# Shaping a minibinder against ATP synthase subunit delta

The target is ATP synthase subunit delta from an Oscillospiraceae bacterium, possibly a single domain of it.

Target sequence: MAMTDISREYGTALFMLACEENAKKEYGEALSLISEVFAGQPEYALMLASPSISLKDRLSAITEAFGGRVPENVLSYVQLMCEKGRINYFAESAEVYKELLDASERRYVANITSATELTAEEKEKLISKLSDRYGGSVVGEYTVDPALIGGVIVEINGKIMDGSVRSRLQGIKEVMSL

Starting binder, 75 residues: MKSFRERFEEFAEDKSRELEEKIEKGEEITPEELLKMIKEGKEFIKRYADDDDENPKELLLEFAAEIYRIWQRRR

Predicted starting complex, target first:
Amino acid sequence: MAMTDISREYGTALFMLACEENAKKEYGEALSLISEVFAGQPEYALMLASPSISLKDRLSAITEAFGGRVPENVLSYVQLMCEKGRINYFAESAEVYKELLDASERRYVANITSATELTAEEKEKLISKLSDRYGGSVVGEYTVDPALIGGVIVEINGKIMDGSVRSRLQGIKEVMSL
Amino acid sequence: MKSFRERFEEFAEDKSRELEEKIEKGEEITPEELLKMIKEGKEFIKRYADDDDENPKELLLEFAAEIYRIWQRRR
């Protein structure tokens, strides 16, 4: 496993947890605080990576430095990286987290018109594909219009993707990427 | 008698198997499904861990990393 893979996996894992807790910005601020401490006190960072200091003492040092100053899951994150001997990847993982946070702050509204009401599963799949395409979060606004006969029309970011049966019958064809 | 860690690992294995089965069937896995699994992991810890159990937040983070690794293979 390459070093970049480790950092991406852990940074992404923390980001997913932050999303679930609605705390993406708070976790990001905590990672910046920790990064600043490591950069300003390189002897402390070297100590956390040192096998000559017991794991118990290294974990206690992390608690002493950051306990009560960062979210508990971020504290556990640093401690986990220390336990796994991966504290040297912390800065790269924080960069991954920052990339994900920046991307998530892009927001798009998709106006979605369908012939019949979409199921929750269909909505999830459509939003996921749009989010992947546009590199940000997508919020759907749904309208039912039986005149479409079938399929969907999606308007997002100033573009219209008309995958309706009506459009296909008129000889104009636009295939949604689903 | 199974420890909390062993029970959490079984939960995590069941979720990982669910994702792998979807990949084998060519079914799509959305990021929202991963977040739902993380929420289920949090509820598992809340329901079954007690004060003396090993650091359950580290187990949750490892679980999140694992389901992300599986999700990457969806392509």

The site is helical. Target residues Ala13, Met16, Leu17, Tyr77 and Leu80 offer nonpolar surface, accompanied by charged Glu9, Glu20, Glu21, Glu83 and Lys84. The binder meets them with its second and third helices.

All structures and changes in binding here come from computation, not experiment. Each step makes replacements in the parent sequence, the best design up to that point. Replaced residues are always the binder's.

## 1. Position 35

What does Leu35 to Phe do in helix 2? Predicted affinity falls sharply. Leucine rests against target Met16 and Cys19, while the variant has no reliable modelled placement. The rigid ring may be too bulky here.

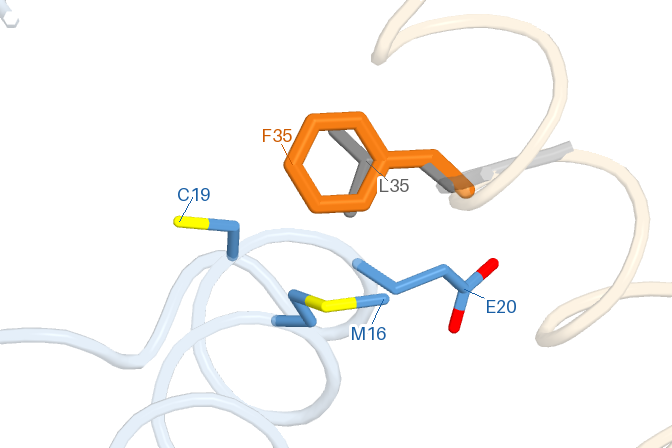
Leu35 to Phe near target Met16, Cys19 and Glu20, with the old side chain gray, the new one orange and target residues blue. Only one of the repeated predictions is pictured each time, with dashes for its possible hydrogen bonds; the description keeps to bonds found in a majority of the models.

## 2. Position 61

How does Leu61 to Val fare in helix 3? It is computed to be strongly unfavorable. Leucine contacts target Leu14, Leu17, Ser76 and Tyr77. Valine keeps Leu17 and Tyr77 and adds Leu80, which binder Glu62 loses. The shorter side chain probably underfills this largely nonpolar space.

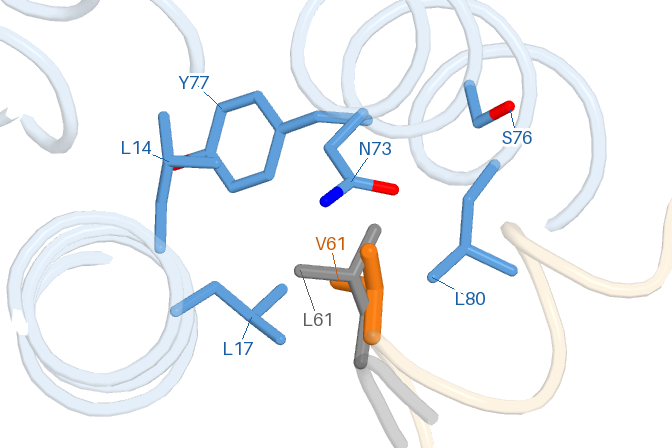
Leu61 to Val among target Leu14, Leu17, Ser76, Tyr77 and Leu80.

## 3. Position 42

What follows from Lys42 to Arg in helix 2? This replacement is predicted to diminish binding greatly. Lysine forms salt bridges with target Glu20 and Glu21, but the arginine variant cannot be placed with confidence. Since the charge is unchanged, shape may matter.

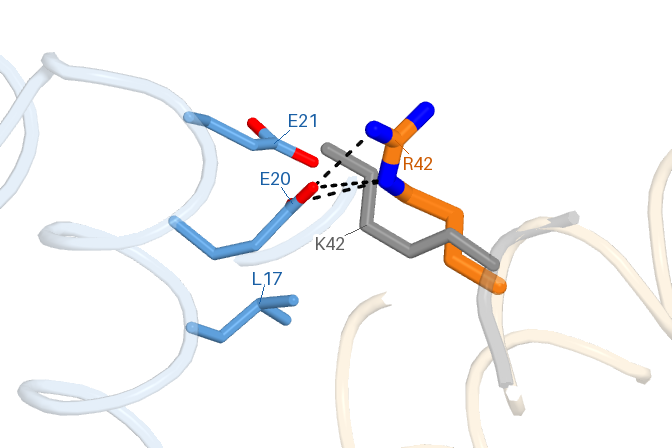
Lys42 to Arg beside target Leu17, Glu20 and Glu21.

## 4. Position 57

And Lys57 to Asn, in helix 3? Predicted affinity rises, and the replacement is carried forward. Lysine lies against target Glu72 and Asn73, whereas the shorter, neutral asparagine only grazes them and Ser76. These contacts do not explain the gain.

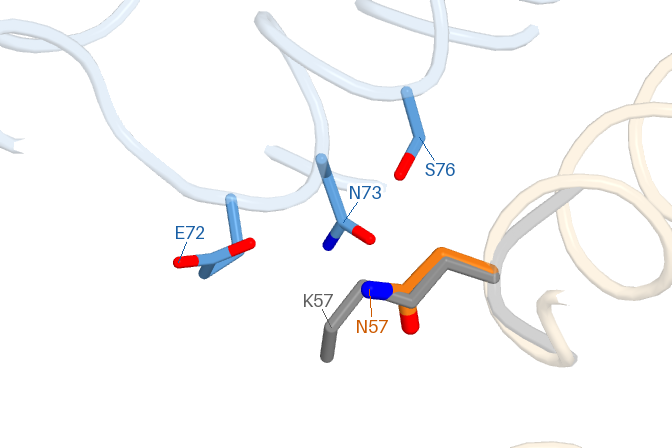
Lys57 to Asn near target Glu72, Asn73 and Ser76.

## 5. Position 65

What does Ala65 to Ile bring to helix 3? The modelled interface improves, so isoleucine joins the parent sequence. Alanine scarcely reaches target Glu9, Tyr10 and Ala13, while isoleucine settles against the latter two. Filling that gap plausibly outweighs binder Arg69 now lying near the like charge of target Arg86.

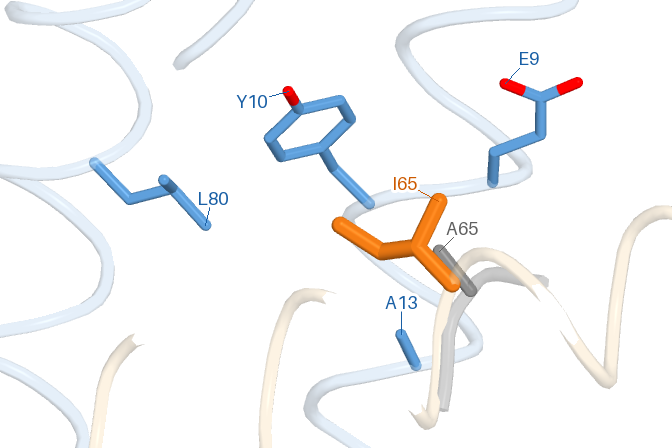
Ala65 to Ile near target Glu9, Tyr10, Ala13 and Leu80.

## 6. Position 38

What about Ile38 to Tyr in helix 2? It is expected to hurt badly. Isoleucine contacts target Met16, Leu17 and Glu20, and tyrosine gives up Met16. Binder Asn57 gains a hydrogen bond to target Asn73, but binder Lys42 and Leu60 lose packing against target Glu21 and Leu17, respectively. The ring seems to disturb the surrounding fit.

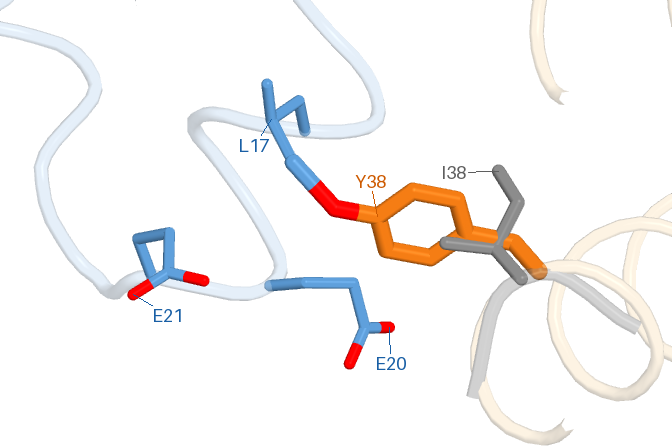
Ile38 to Tyr near target Leu17, Glu20 and Glu21, with the old binder superimposed on the new pose.

## 7. Positions 35, 39, 58 and 74

What happens with Leu35 to Ile, Lys39 to Gly, Glu58 to Met and Arg74 to Tyr together? The set is computed to be favorable, and all four are kept.

In helix 2, Ile35 touches target Met16, Cys19 and Glu20, where the parent's leucine touches only Met16. Gly39 all but abandons lysine's contact with Glu20, and binder Ile38 loses it too. In helix 3, Met58 retains target Leu80, adds Gln79 and removes a negative charge near Glu83, while position 74 has no stable target contact either way. Better packing and less repulsion are plausible causes, but no single replacement can take the credit.

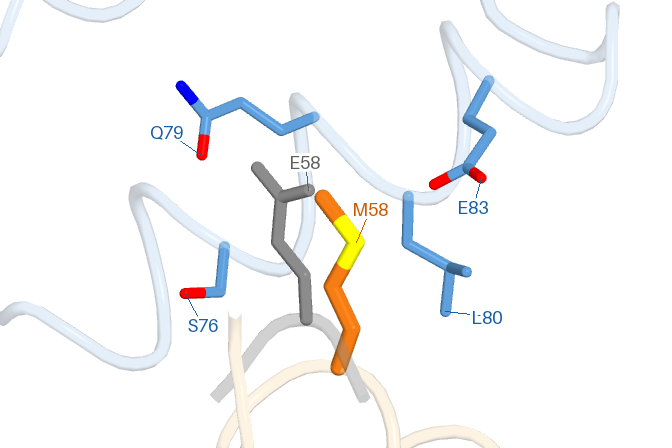
Glu58 to Met near target Ser76, Gln79, Leu80 and Glu83.

## 8. Positions 34, 55, 61 and 62

How do Leu34 to Gln, Asn55 to Gln, Leu61 to Asp and Glu62 to Pro combine? Predicted affinity falls steeply, and no dependable pose emerges.

In the parent sequence, Leu34 in helix 2 covers target Met16, and loop residue Asn55 brushes Ser76 and Gln79. Leu61 meets target Leu17, Ser76 and Tyr77, while Glu62 touches Leu80 and pairs with Lys84. Polar groups on nonpolar surface, a lost salt bridge and a proline in helix 3 could each contribute.

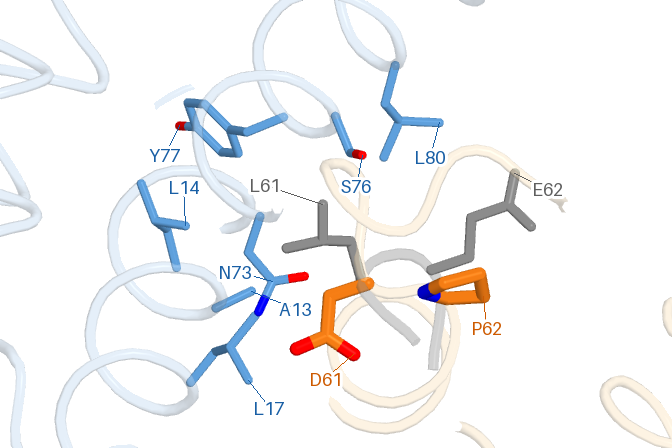
Leu61 to Asp and Glu62 to Pro near target Leu17, Ser76, Tyr77 and Leu80, with the variant superimposed on the earlier design's pose.

## 9. Position 31

What comes of Pro31 to Val in helix 2? Predicted affinity holds steady, and proline stays. Proline skims target Asp132, whereas valine leans on Met16. The new contact may add little because binder Leu34, Ile35 and Ile38 already cover that methionine.

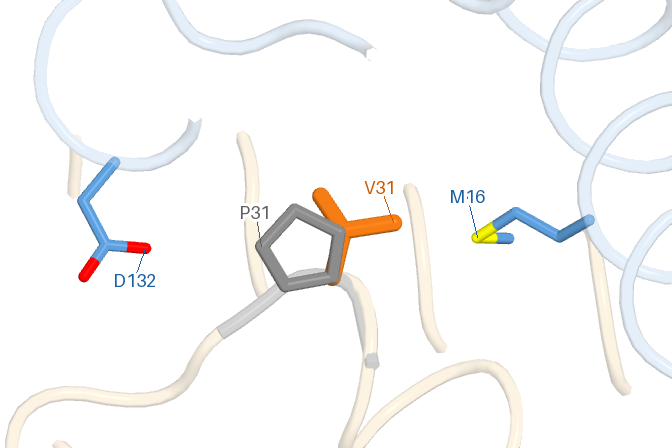
Pro31 to Val near target Met16 and Asp132.

## 10. Position 38

How does Ile38 to Val compare? The modelled interface is about as good, and isoleucine remains. Both contact target Met16 and Leu17, and with valine, binder Lys42 and Leu61 also reach target Leu17 and Leu14, respectively. This position apparently tolerates a little trimming better than a large ring.

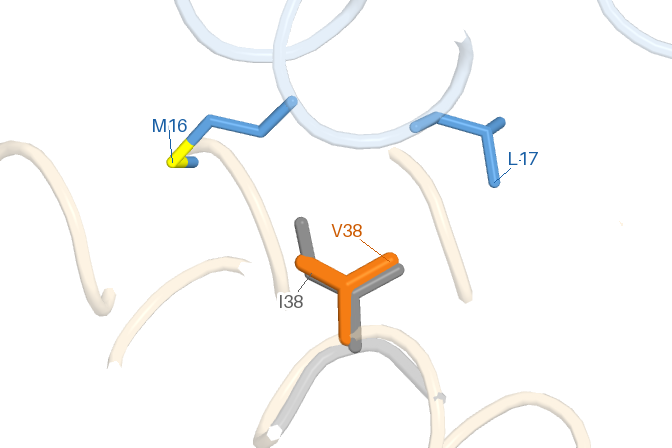
Ile38 to Val against target Met16 and Leu17.

## 11. Position 64

What does Ala64 to Gln do in helix 3? The modelled interface deteriorates markedly. Alanine sits against target Ala13, and glutamine instead hydrogen bonds to that residue's backbone. Other contacts appear elsewhere, but binder Ile35 loses target Met16 and Cys19. A longer side chain in this close spot probably shifts the binder.

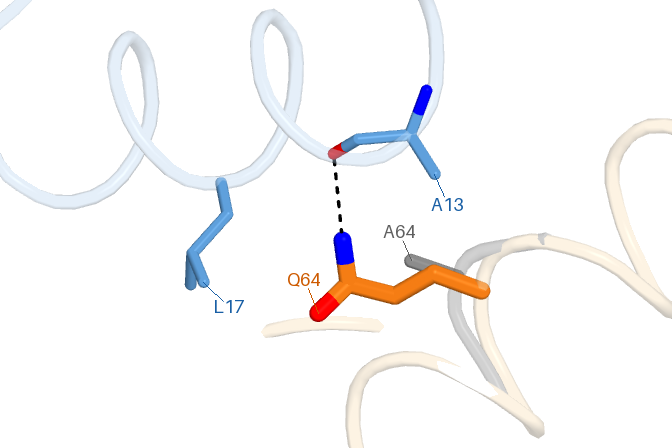
Ala64 to Gln near target Ala13 and Leu17.

## 12. Positions 25, 50, 52 and 55

What about Lys25 to Arg in helix 1, with Asp50 to Lys, Asp52 to Gly and Asn55 to Gly in the loop? The set is expected to make little difference and is not kept. Asn55 lightly touches target Ser76 and Gln79, which glycine does not. The other positions make no lasting target contact before or after, which may explain the indifference.

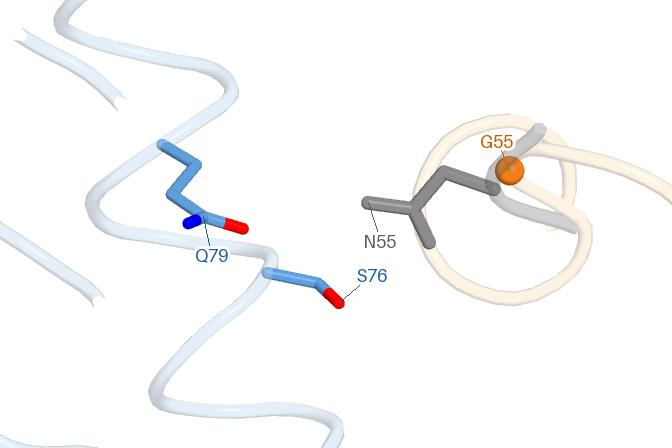
Asn55 to Gly near target Ser76 and Gln79.

## 13. Position 61

Where does Leu61 to Ile lead? Predicted affinity is essentially unchanged, so leucine stays. Isoleucine keeps target Ser76 and Tyr77 and trades Leu17 for Leu80. It branches like valine but matches leucine's size, suggesting that volume counts for more than branching here.

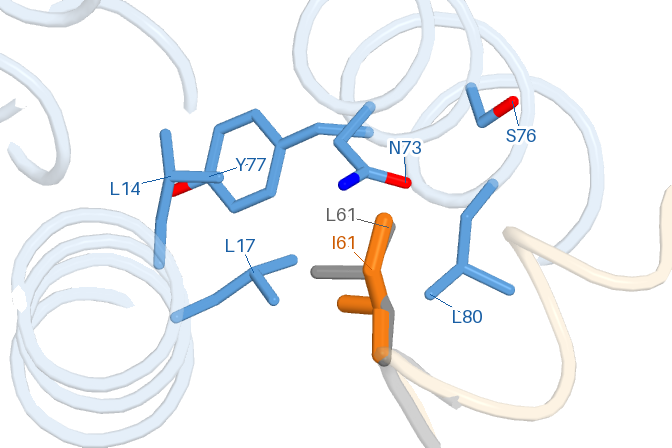
Leu61 to Ile among target Leu17, Ser76, Tyr77 and Leu80.

## 14. Positions 34, 42, 64 and 65

How do Leu34 to Met, Lys42 to Tyr, Ala64 to Val and Ile65 to Leu fare together? They are predicted to diminish binding severely.

Each keeps its old neighbors on the target and finds more: Met34 adds Met176, Val64 adds Met16 and Leu17, and Leu65 adds Glu9. Tyr42 reaches target Leu17 and hydrogen bonds to Glu21 and Asn73, but forfeits lysine's salt bridges. Meanwhile, binder Ile35 loses target Met16, Cys19 and Glu20. Lost charge pairing or crowding could be responsible, though the effects cannot be separated.

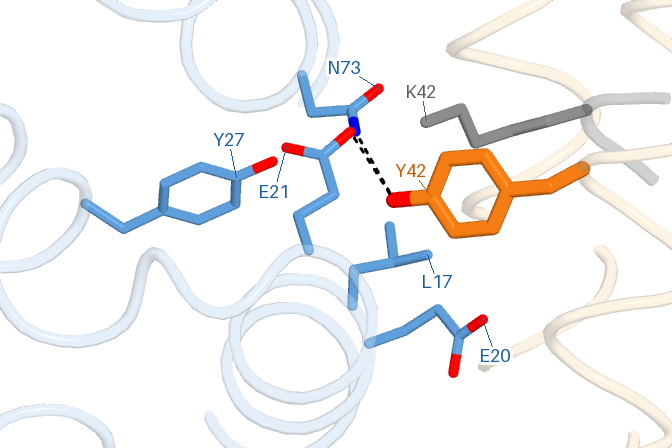
Lys42 to Tyr near target Leu17, Glu20, Glu21 and Asn73.

## 15. Position 68

What does Tyr68 to Phe change in helix 3? It is computed to be roughly neutral, and tyrosine is retained. Tyrosine lies along target Arg8, Glu9 and Thr12, and phenylalanine loses only Arg8. The hydroxyl therefore seems dispensable.

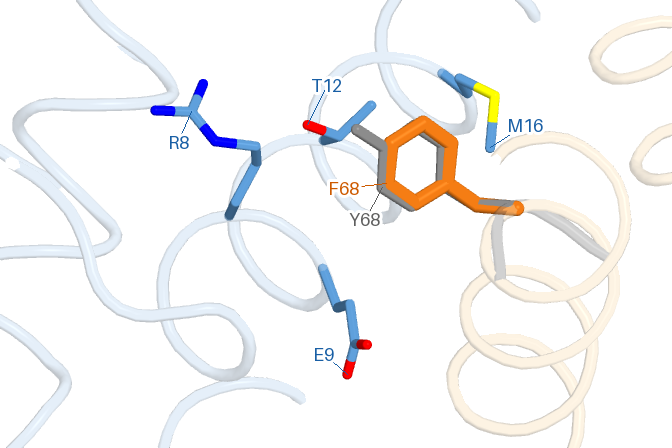
Tyr68 to Phe near target Arg8, Glu9 and Thr12.

## The resulting design

The best design overall comes from step 7. It carries Leu35 to Ile, Lys39 to Gly, Lys57 to Asn, Glu58 to Met, Ala65 to Ile and Arg74 to Tyr. Its predicted binding is far better than the starting binder's, and its interface is modelled with confidence.

Final sequence: MKSFRERFEEFAEDKSRELEEKIEKGEEITPEELIKMIGEGKEFIKRYADDDDENPNMLLLEFAIEIYRIWQRYR

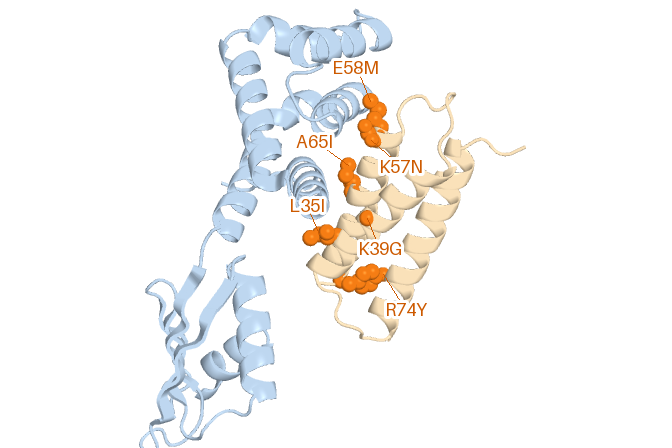
The whole final complex, with the target pale blue, the binder pale orange and side chains that differ from the start as orange spheres.

## What does this target want from a binder?

The predictions favor a closely fitted aliphatic core. Binder Leu34, Ile35 and either isoleucine or valine at 38 cover target Met16. Position 61 suits leucine or isoleucine against target Tyr77, position 64 suits a small alanine against Ala13, and position 65 gains from isoleucine reaching Tyr10.

Around that core, the favored design pairs binder Lys42 with target Glu20 and Glu21, Glu62 with Lys84, and Arg69 with Glu9, though only the lysine is tested alone. Asparagine is preferred to lysine at 57, and either tyrosine or phenylalanine serves at 68. Met58 fits against target Leu80, but its support comes only from a combined step.

The predictions argue against aromatic rings at 35 and 38, arginine at 42, valine at 61 and glutamine at 64. They also warn against trusting a new hydrogen bond that comes at the cost of existing packing.